# Editing a nanobody against an XRE family regulator

The target was a DNA-binding XRE family transcriptional regulator from *Anaeroplasma bactoclasticum*.

Target sequence: MRAGTISSIFIGQRIKDLRKNNNETIKDLSKVLNVSEATIYSWEAGQRIPRLELLVNICNKYHVSLDSFVFYEN

Starting nanobody, numbered sequentially along the chain: QVQLVESGGGLVQAGGSLRLSCAASGITSSITDMAWYRQDPGKQRALVARILSDGSAYYDDSVKGRFTISRDNAKNTVHLQMNSLKPEDTAVYYCNAYDFNTPKMYWGQGTQVTVSS

The two are predicted to dock like this:
Amino acid sequence: MRAGTISSIFIGQRIKDLRKNNNETIKDLSKVLNVSEATIYSWEAGQRIPRLELLVNICNKYHVSLDSFVFYEN
Amino acid sequence: QVQLVESGGGLVQAGGSLRLSCAASGITSSITDMAWYRQDPGKQRALVARILSDGSAYYDDSVKGRFTISRDNAKNTVHLQMNSLKPEDTAVYYCNAYDFNTPKMYWGQGTQVTVSS
Repeated sequence: MRAGTISSIFIGQRIKDLRKNNNETIKDLSKVLNVSEATIYSWEAGQRIPRLELLVNICNKYHVSLDSFVFYEN
Repeated sequence: QVQLVESGGGLVQAGGSLRLSCAASGITSSITDMAWYRQDPGKQRALVARILSDGSAYYDDSVKGRFTISRDNAKNTVHLQMNSLKPEDTAVYYCNAYDFNTPKMYWGQGTQVTVSS
């Protein structure tokens, strides 16, 4: 198990990196996840963290582990 | 600096095999995923296979059962064993690493795979 902390800024940047790498606009991702574009923007800006259900959906979509996606090591 | 260097591409007949290798240097994080992408002319890069930091792997449906991704944590290398190659597997293949802790995404220079019929 990884010892680490949670950062809304890192989670937001990870969403943006994975989305851009998948050649998706904010509009594209909002449709896939059934949330508003404003919601995606707020996540990517680090203002809010997606609720657990959405974190799981994001991780499944991009084929990453929830552990790696939500934690960082200092 | 993180650098990714691919090797192992080339020309092979349909039904043949190739083994792609990617040497990664400068990766210091334990939470780094590695992947192989392909790019066809005029198209965007598409995920072929991804290997997570815990060793689990994902494959695109078109390569399941034919391709195997693996990593050697001691050498910081990732491999793509490509068996039963088809002409439609012809593409430039790119090594990719995503370090979740920085976070940063890194790309290699690409290696051409050509499968002749």

Every structure here was predicted, and every verdict on binding was computed from those structures rather than measured.

## Design 1: Y58F/Y98F

The first design, Y58F/Y98F, was expected to hurt binding badly compared with the starting nanobody, which stayed the current lead. The binder's Tyr58, in CDR2, had rested against target His63. Its Tyr98, in CDR3, had lain against target Arg14, Asp17 and Leu18, with a hydrogen bond to Asp17.

Both edits kept the ring and removed the hydroxyl, yet the nanobody could no longer be placed reliably. Losing the bond to Asp17 was a plausible cause, though neither edit was tested alone.

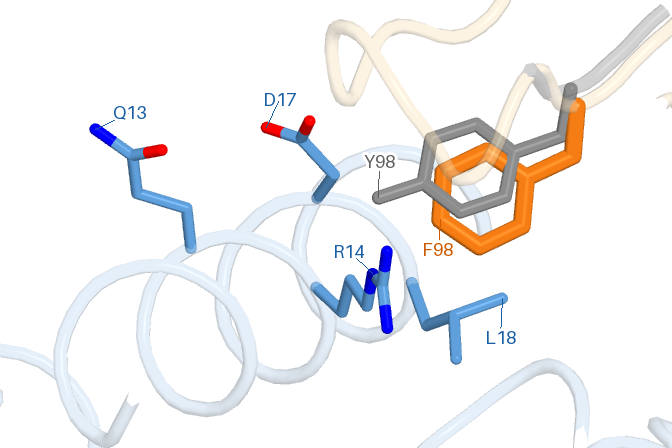
Y98F, with the old side chain in gray, the new one in orange, and target Gln13, Arg14, Asp17 and Leu18 in blue. Dashes in these pictures mark polar contacts in a single prediction; the discussion ignores those that don't recur across predictions.

## Design 2: S30L

In CDR1, S30L was expected to hurt. The binder's Ser30 had made a hydrogen bond to target Glu73, whereas leucine found no lasting contact. A hydrocarbon side chain cannot donate a hydrogen bond to a carboxylate, so the edit probably gave up a polar contact for nothing in return.

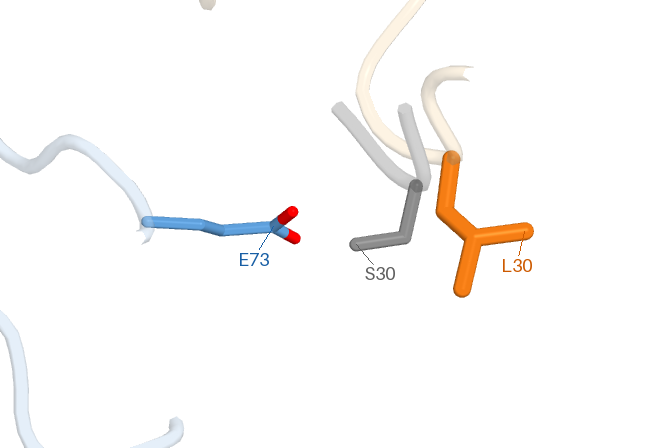
S30L beside target Glu73.

## Design 3: L52Y

Next came L52Y, which was expected to hurt a great deal. Leu52, in the binder's CDR2, had sat against Val64 and Ser65 in a target loop. With tyrosine there, no dependable binding arrangement emerged. The longer, rigid ring may have been too much for a space that suited leucine.

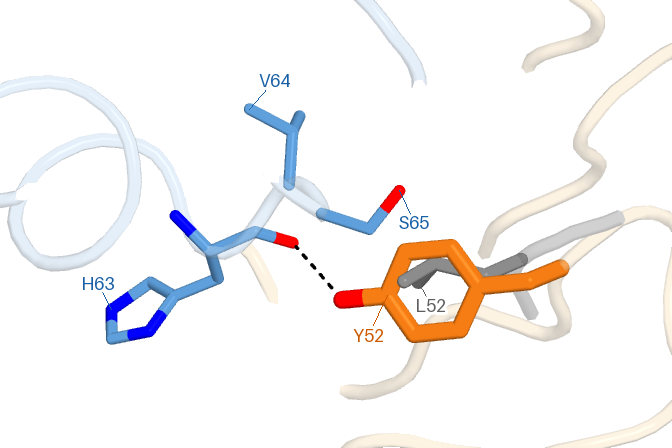
L52Y with target His63, Val64 and Ser65.

## Design 4: I31Q/R50D

Together, I31Q/R50D were expected to hurt severely. The binder's Ile31, in CDR1, had touched target Arg2. Its Arg50, in CDR2, had lain along target His63 and hydrogen-bonded to that residue's backbone.

The edited nanobody had no convincing position on the target. Aspartate is short, negative and unable to stand in for arginine as a hydrogen bond donor, which made it a suspect, but its effect could not be separated from the glutamine's.

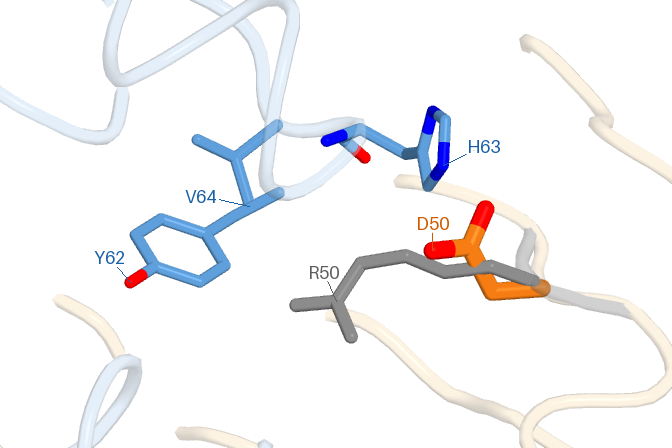
R50D laid onto the earlier design's pose, near target Tyr62, His63 and Val64.

## Design 5: S30H/R50L

The pair S30H/R50L was also expected to hurt badly. It replaced the binder side chains that had hydrogen-bonded to target Glu73 and to the backbone of target His63, and the modelled complex became uncertain. Leucine kept some of arginine's hydrocarbon character without its polar tip, while histidine needed more room than serine. Either change could have mattered.

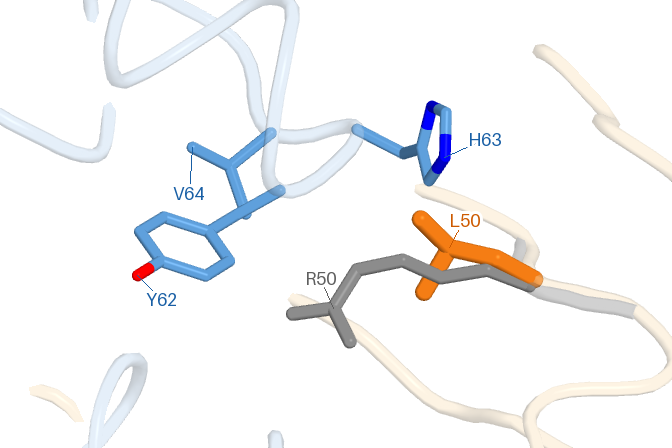
R50L superimposed on the earlier design's pose, with target Tyr62, His63 and Val64.

## Design 6: Y58L/N101D

With Y58L/N101D, binding was expected to suffer heavily. The binder's Tyr58 had met target His63, while Asn101 in CDR3 had nestled against target Tyr72 and Glu73, hydrogen-bonding to the latter's backbone.

No trustworthy placement survived. Aspartate would bring a negative charge near a glutamate, and leucine would take a ring away from the histidine, so there were two reasonable explanations.

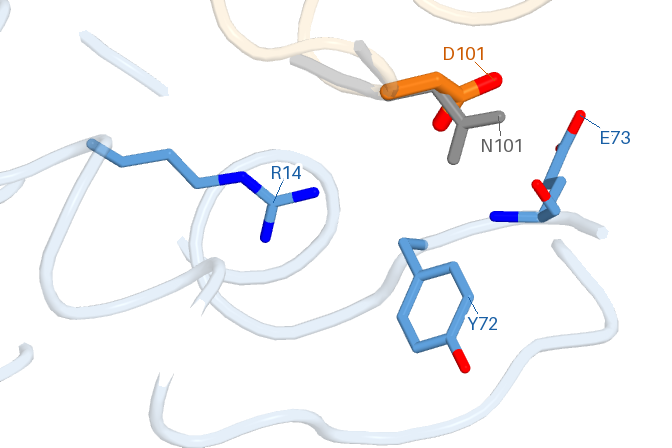
N101D laid onto the earlier design's pose, among target Arg14, Tyr72 and Glu73.

## Design 7: R50I/L52N

Two CDR2 edits, R50I/L52N, were expected to hurt greatly. The binder's Arg50 and Leu52 had together covered the target loop from His63 to Ser65. Now a hydrogen bond donor became nonpolar and a nonpolar side chain became polar. The prediction settled on no clear complex, perhaps because the pair no longer matched the loop's chemistry.

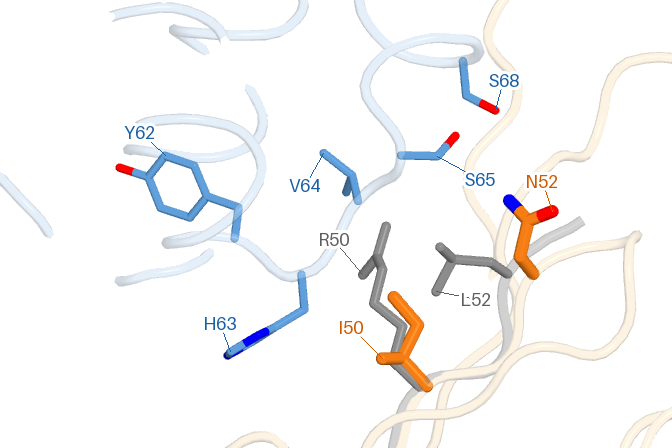
R50I/L52N superimposed on the earlier design's pose, with target Tyr62, His63, Val64, Ser65 and Ser68.

## Design 8: I31T/T102V

The combination I31T/T102V was expected to help, and it became the current lead, with both edits carried forward. Where the binder's Ile31 had rested against target Arg2, threonine only grazed Arg2 and Glu73. In CDR3, Val102 brushed target Phe10 as lightly as threonine had.

Elsewhere, binder Pro103 gained contact with target Phe10, and Trp107 in the binder's framework lost contact with target Asn21. A small shift in seating was possible, but these contacts did not clearly explain the gain or assign it to either edit.

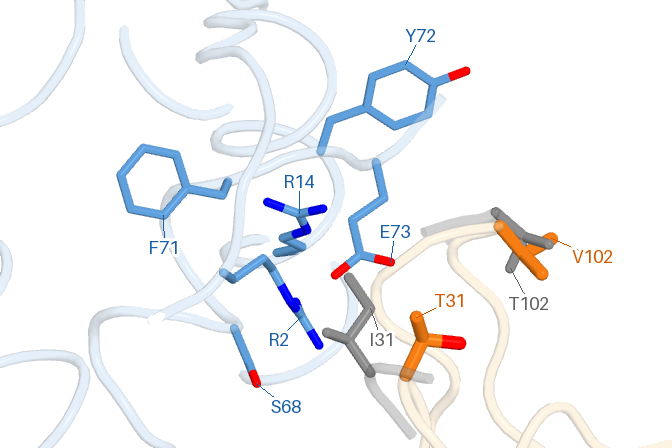
I31T/T102V with target Arg2, Arg14, Ser68, Phe71, Tyr72 and Glu73.

## Design 9: F100L

Made on that new lead, F100L was expected to hurt sharply. Phe100, in the binder's CDR3, had fitted among target Arg14, Val64, Ser68 and Phe69, and its backbone had hydrogen-bonded to Arg14.

Leucine kept the backbone bond and the contacts with Ser68 and Phe69, but no longer pressed against Arg14 or Val64. Binder Trp107 regained target Asn21 without making up the difference. Being hydrophobic was apparently not enough here, and the site seemed to need the breadth of the ring.

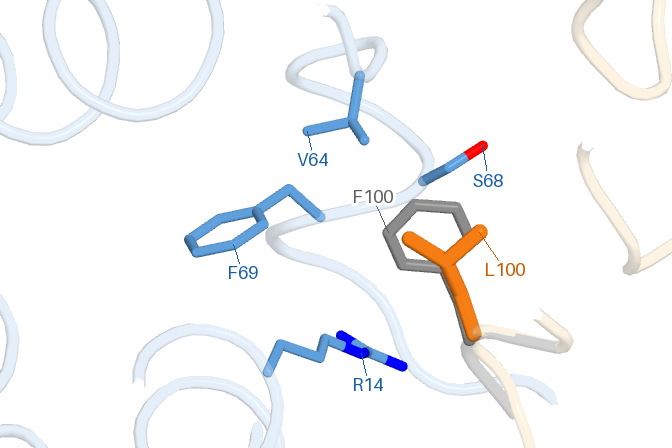
F100L among target Arg14, Val64, Ser68 and Phe69.

## Design 10: D33S/V102Y

D33S/V102Y was expected to do serious harm. The binder's Asp33, in CDR1, had only skimmed target Val64, as its Val102 had skimmed target Phe10. Even so, the edited nanobody could not be positioned with confidence. Such faint contacts explained little, although tyrosine might have crowded the interface, or either edit might have reshaped a binder loop.

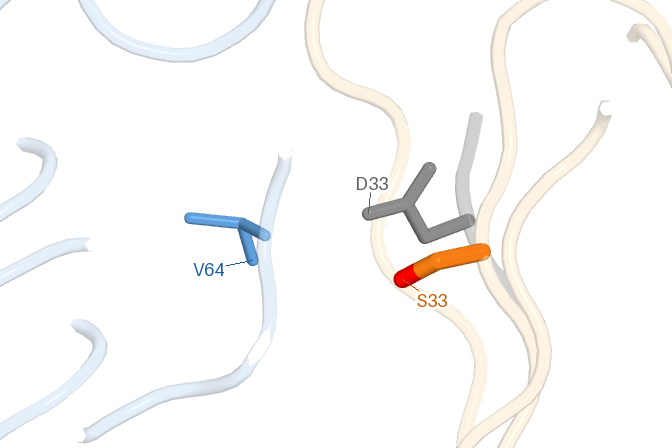
D33S beside target Val64.

## Design 11: P103G

The CDR3 edit P103G was expected to hurt badly. The binder's Pro103 had lain against Phe10, Gln13 and Arg14 on a target helix, and with glycine the binding geometry was unresolved. Proline restrains the backbone and offers a compact nonpolar surface. Glycine does neither, so both loop shape and packing may have suffered.

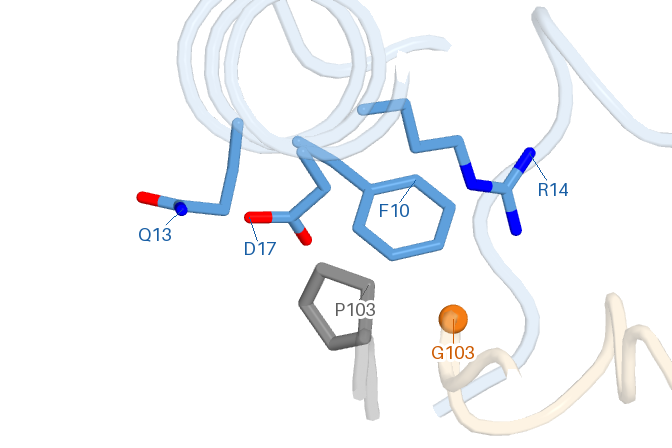
P103G with target Phe10, Gln13, Arg14 and Asp17.

## Design 12: R50K

The CDR2 edit R50K was expected to help, and it joined I31T/T102V in the current lead. Like arginine, the binder's new lysine lay against target His63, but its hydrogen bond went to the backbone of target Tyr62 instead of His63.

Lysine preserved a long, positive hydrogen bond donor, unlike the aspartate, leucine and isoleucine in the earlier paired edits. Its smaller tip may simply have fitted this stretch of backbone more comfortably.

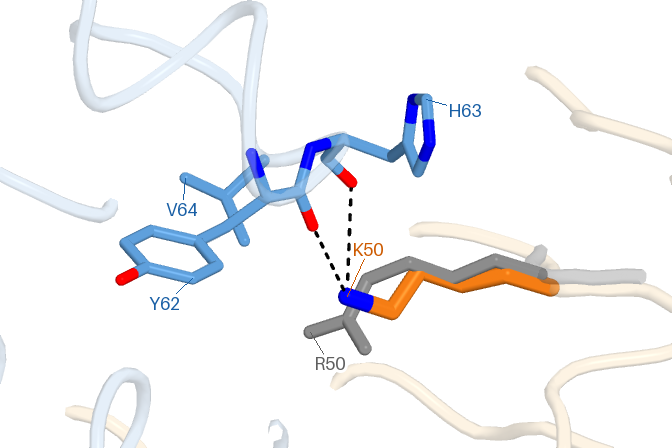
R50K near target Tyr62, His63 and Val64.

## Design 13: F100A

F100A was expected to hurt severely. Alanine cut the binder's side chain back to a methyl group where a ring had spanned target Arg14, Val64, Ser68 and Phe69, and no reliable complex was predicted. The backbone could in principle still have bonded to Arg14, so the result pointed to the missing ring.

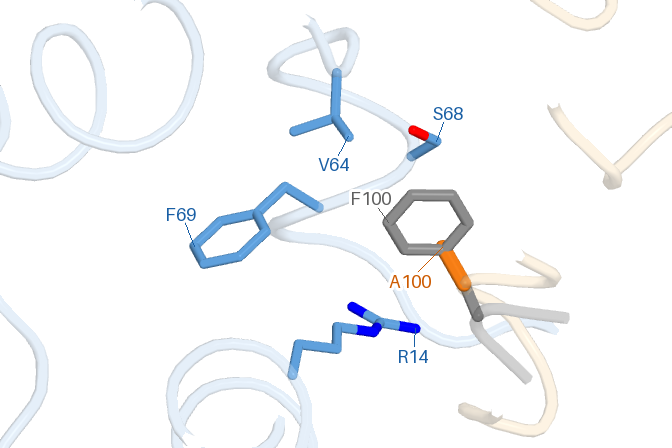
F100A with target Arg14, Val64, Ser68 and Phe69.

## Design 14: F100I

At the same position, F100I was likewise expected to hurt a great deal. Phenylalanine's contacts with target Arg14, Val64, Ser68 and Phe69 gave way to an uncertain placement. Isoleucine offered more bulk than alanine, but it branches close to the backbone and has no flat face. Taken together, the three aliphatic replacements suggested that aromatic shape and reach mattered.

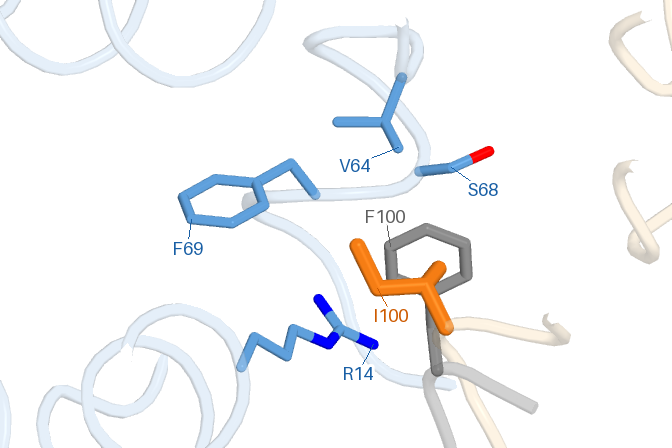
F100I amid target Arg14, Val64, Ser68 and Phe69.

## Design 15: K50R/Y58F

Compared with the current lead, K50R/Y58F was expected to hurt. The binder's restored Arg50 moved its hydrogen bond from the backbone of target Tyr62 back to that of His63, and both Arg50 and Phe58 stayed against that histidine.

Undoing the lysine edit could have accounted for the loss, though a cost from Y58F was not excluded. Because the complex held together with Phe58, suspicion in design 1 shifted toward Y98F, with the caveat that the surrounding sequence differed.

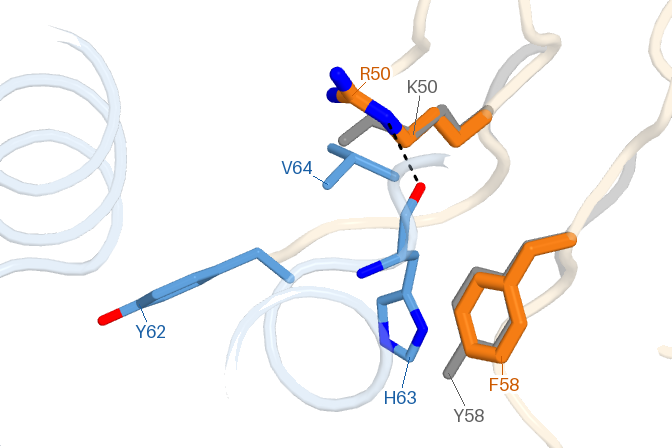
K50R/Y58F with target Tyr62, His63 and Val64.

## Design 16: P103R

For P103R, the expected harm was large. In the current lead, binder Pro103 had rested on target Gln13 and Arg14. Arginine touched target Phe10 and Gln13, hydrogen-bonded to Gln13 and formed a salt bridge with target Asp17.

Meanwhile, binder Tyr98 lost its packing against target Arg14 and Leu18, and binder Phe100 lost its packing against Arg14. The new polar contacts seemed to have come at the expense of more valuable ones made by the neighbouring rings.

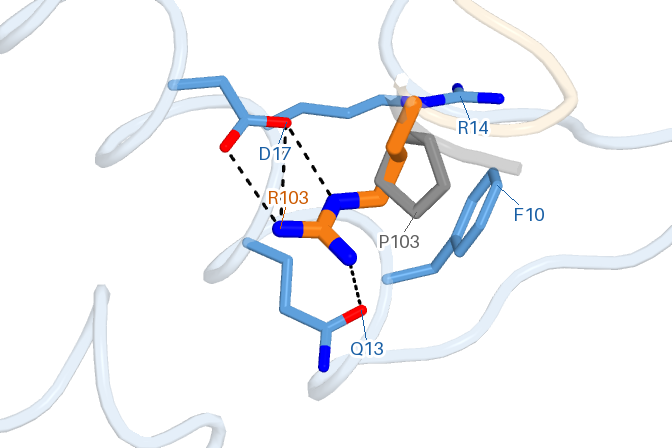
P103R beside target Phe10, Gln13, Arg14 and Asp17.

## Design 17: Y58L

On its own, Y58L was expected to hurt greatly. Both tyrosine and phenylalanine at this binder position had leaned on target His63, but leucine left the nanobody without a credible placement. A flat ring probably suited the histidine better than a branched chain. This edit might also have been enough to explain design 6, leaving the effect of N101D unknown.

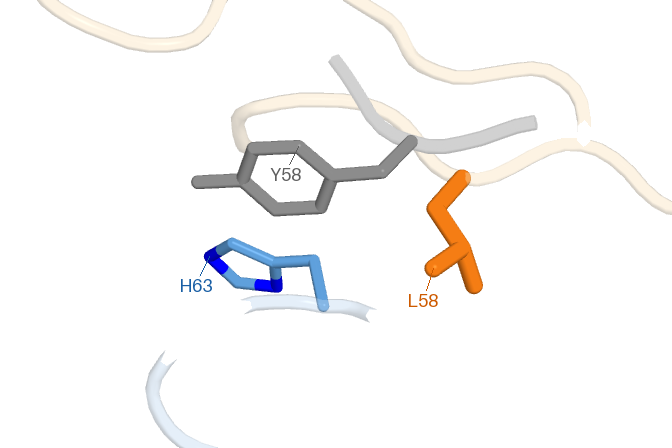
Y58L next to target His63.

## Design 18: S30H/Y98E

Binding was expected to be badly hurt by S30H/Y98E. By now the binder's Ser30 only brushed target Arg2, whereas its Tyr98 still covered target Arg14, Asp17 and Leu18 and hydrogen-bonded to Asp17.

The edited complex could not be modelled with confidence. Glutamate removed the ring and would have put a negative charge near Asp17, making it the likelier cause, although His30 was never tested alone.

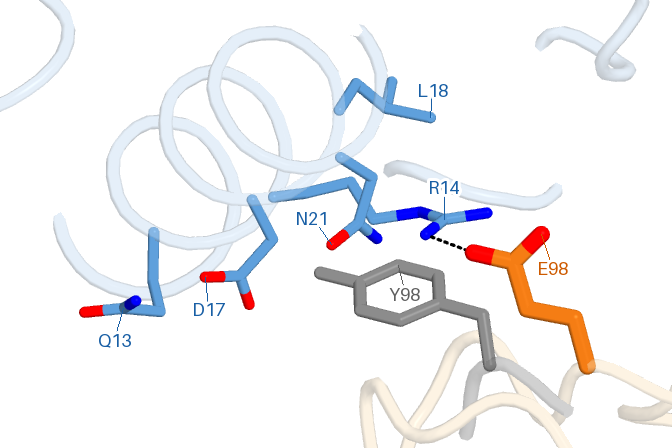
Y98E with target Gln13, Arg14, Asp17, Leu18 and Asn21.

## Design 19: P103N

P103N was expected to hurt severely. In place of proline's packing against target Gln13 and Arg14, asparagine touched Gln13 and hydrogen-bonded to Arg14 and the backbone of target Phe10.

Across the interface, however, binder Lys50, Tyr98 and Asn101 lost their respective contacts with target His63, Leu18 and Tyr72. Glycine, arginine and asparagine had all fared poorly despite their different chemistry, which suggested that proline held CDR3 in a shape that seated the whole nanobody.

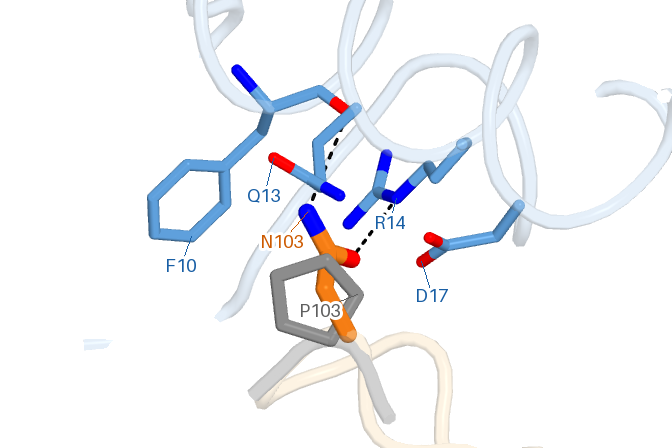
P103N among target Phe10, Gln13, Arg14 and Asp17.

## The final design

The best overall was design 12, carrying I31T/R50K/T102V. Together, these edits were expected to help greatly relative to the starting nanobody, and the interface was predicted with confidence.

Final sequence: QVQLVESGGGLVQAGGSLRLSCAASGITSSTTDMAWYRQDPGKQRALVAKILSDGSAYYDDSVKGRFTISRDNAKNTVHLQMNSLKPEDTAVYYCNAYDFNVPKMYWGQGTQVTVSS

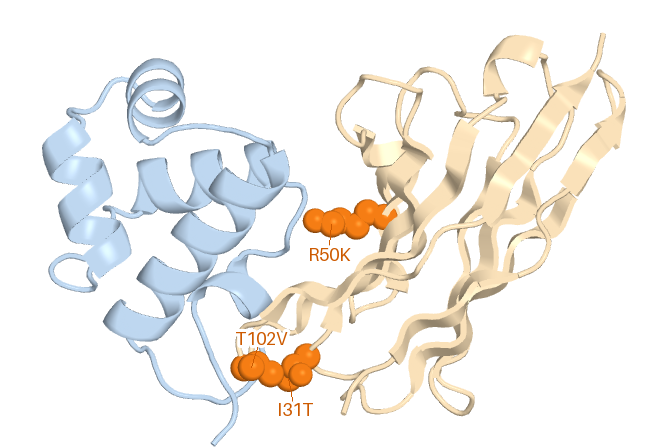
The whole final complex, with the target in pale blue, the binder in pale orange and the side chains changed by I31T/R50K/T102V as orange spheres.

## What this target wanted from a binder

The predictions favored an aromatic, conformationally restrained CDR3. Binder Phe100 spanned target Arg14, Val64, Ser68 and Phe69, while Tyr98 supplied a ring against the helix bearing target Arg14 and Leu18, plus a hydrogen bond to Asp17. Binder Pro103 appeared to keep those rings in position.

In CDR2, they favored a long, positive donor at position 50, with lysine ahead of arginine, an aromatic ring at 58 against target His63, and leucine over tyrosine at 52 beside target Val64. Binder Thr31 and Val102 were favored as a pair, for reasons the contacts left open.

Other contacts completed the modelled interface without being tested individually. Binder Asn101 met target Tyr72 and Glu73, binder Tyr37 and Met105 met target Asn21, and binder Gln44 met target Asn23.

The predictions argued against aliphatic side chains at binder positions 58 and 100, against replacing Pro103 and, less certainly because the edits came in pairs, against removing the positive charge at 50 or the tyrosine at 98. They also argued against adding a hydrogen bond or salt bridge at the cost of the packing already in place.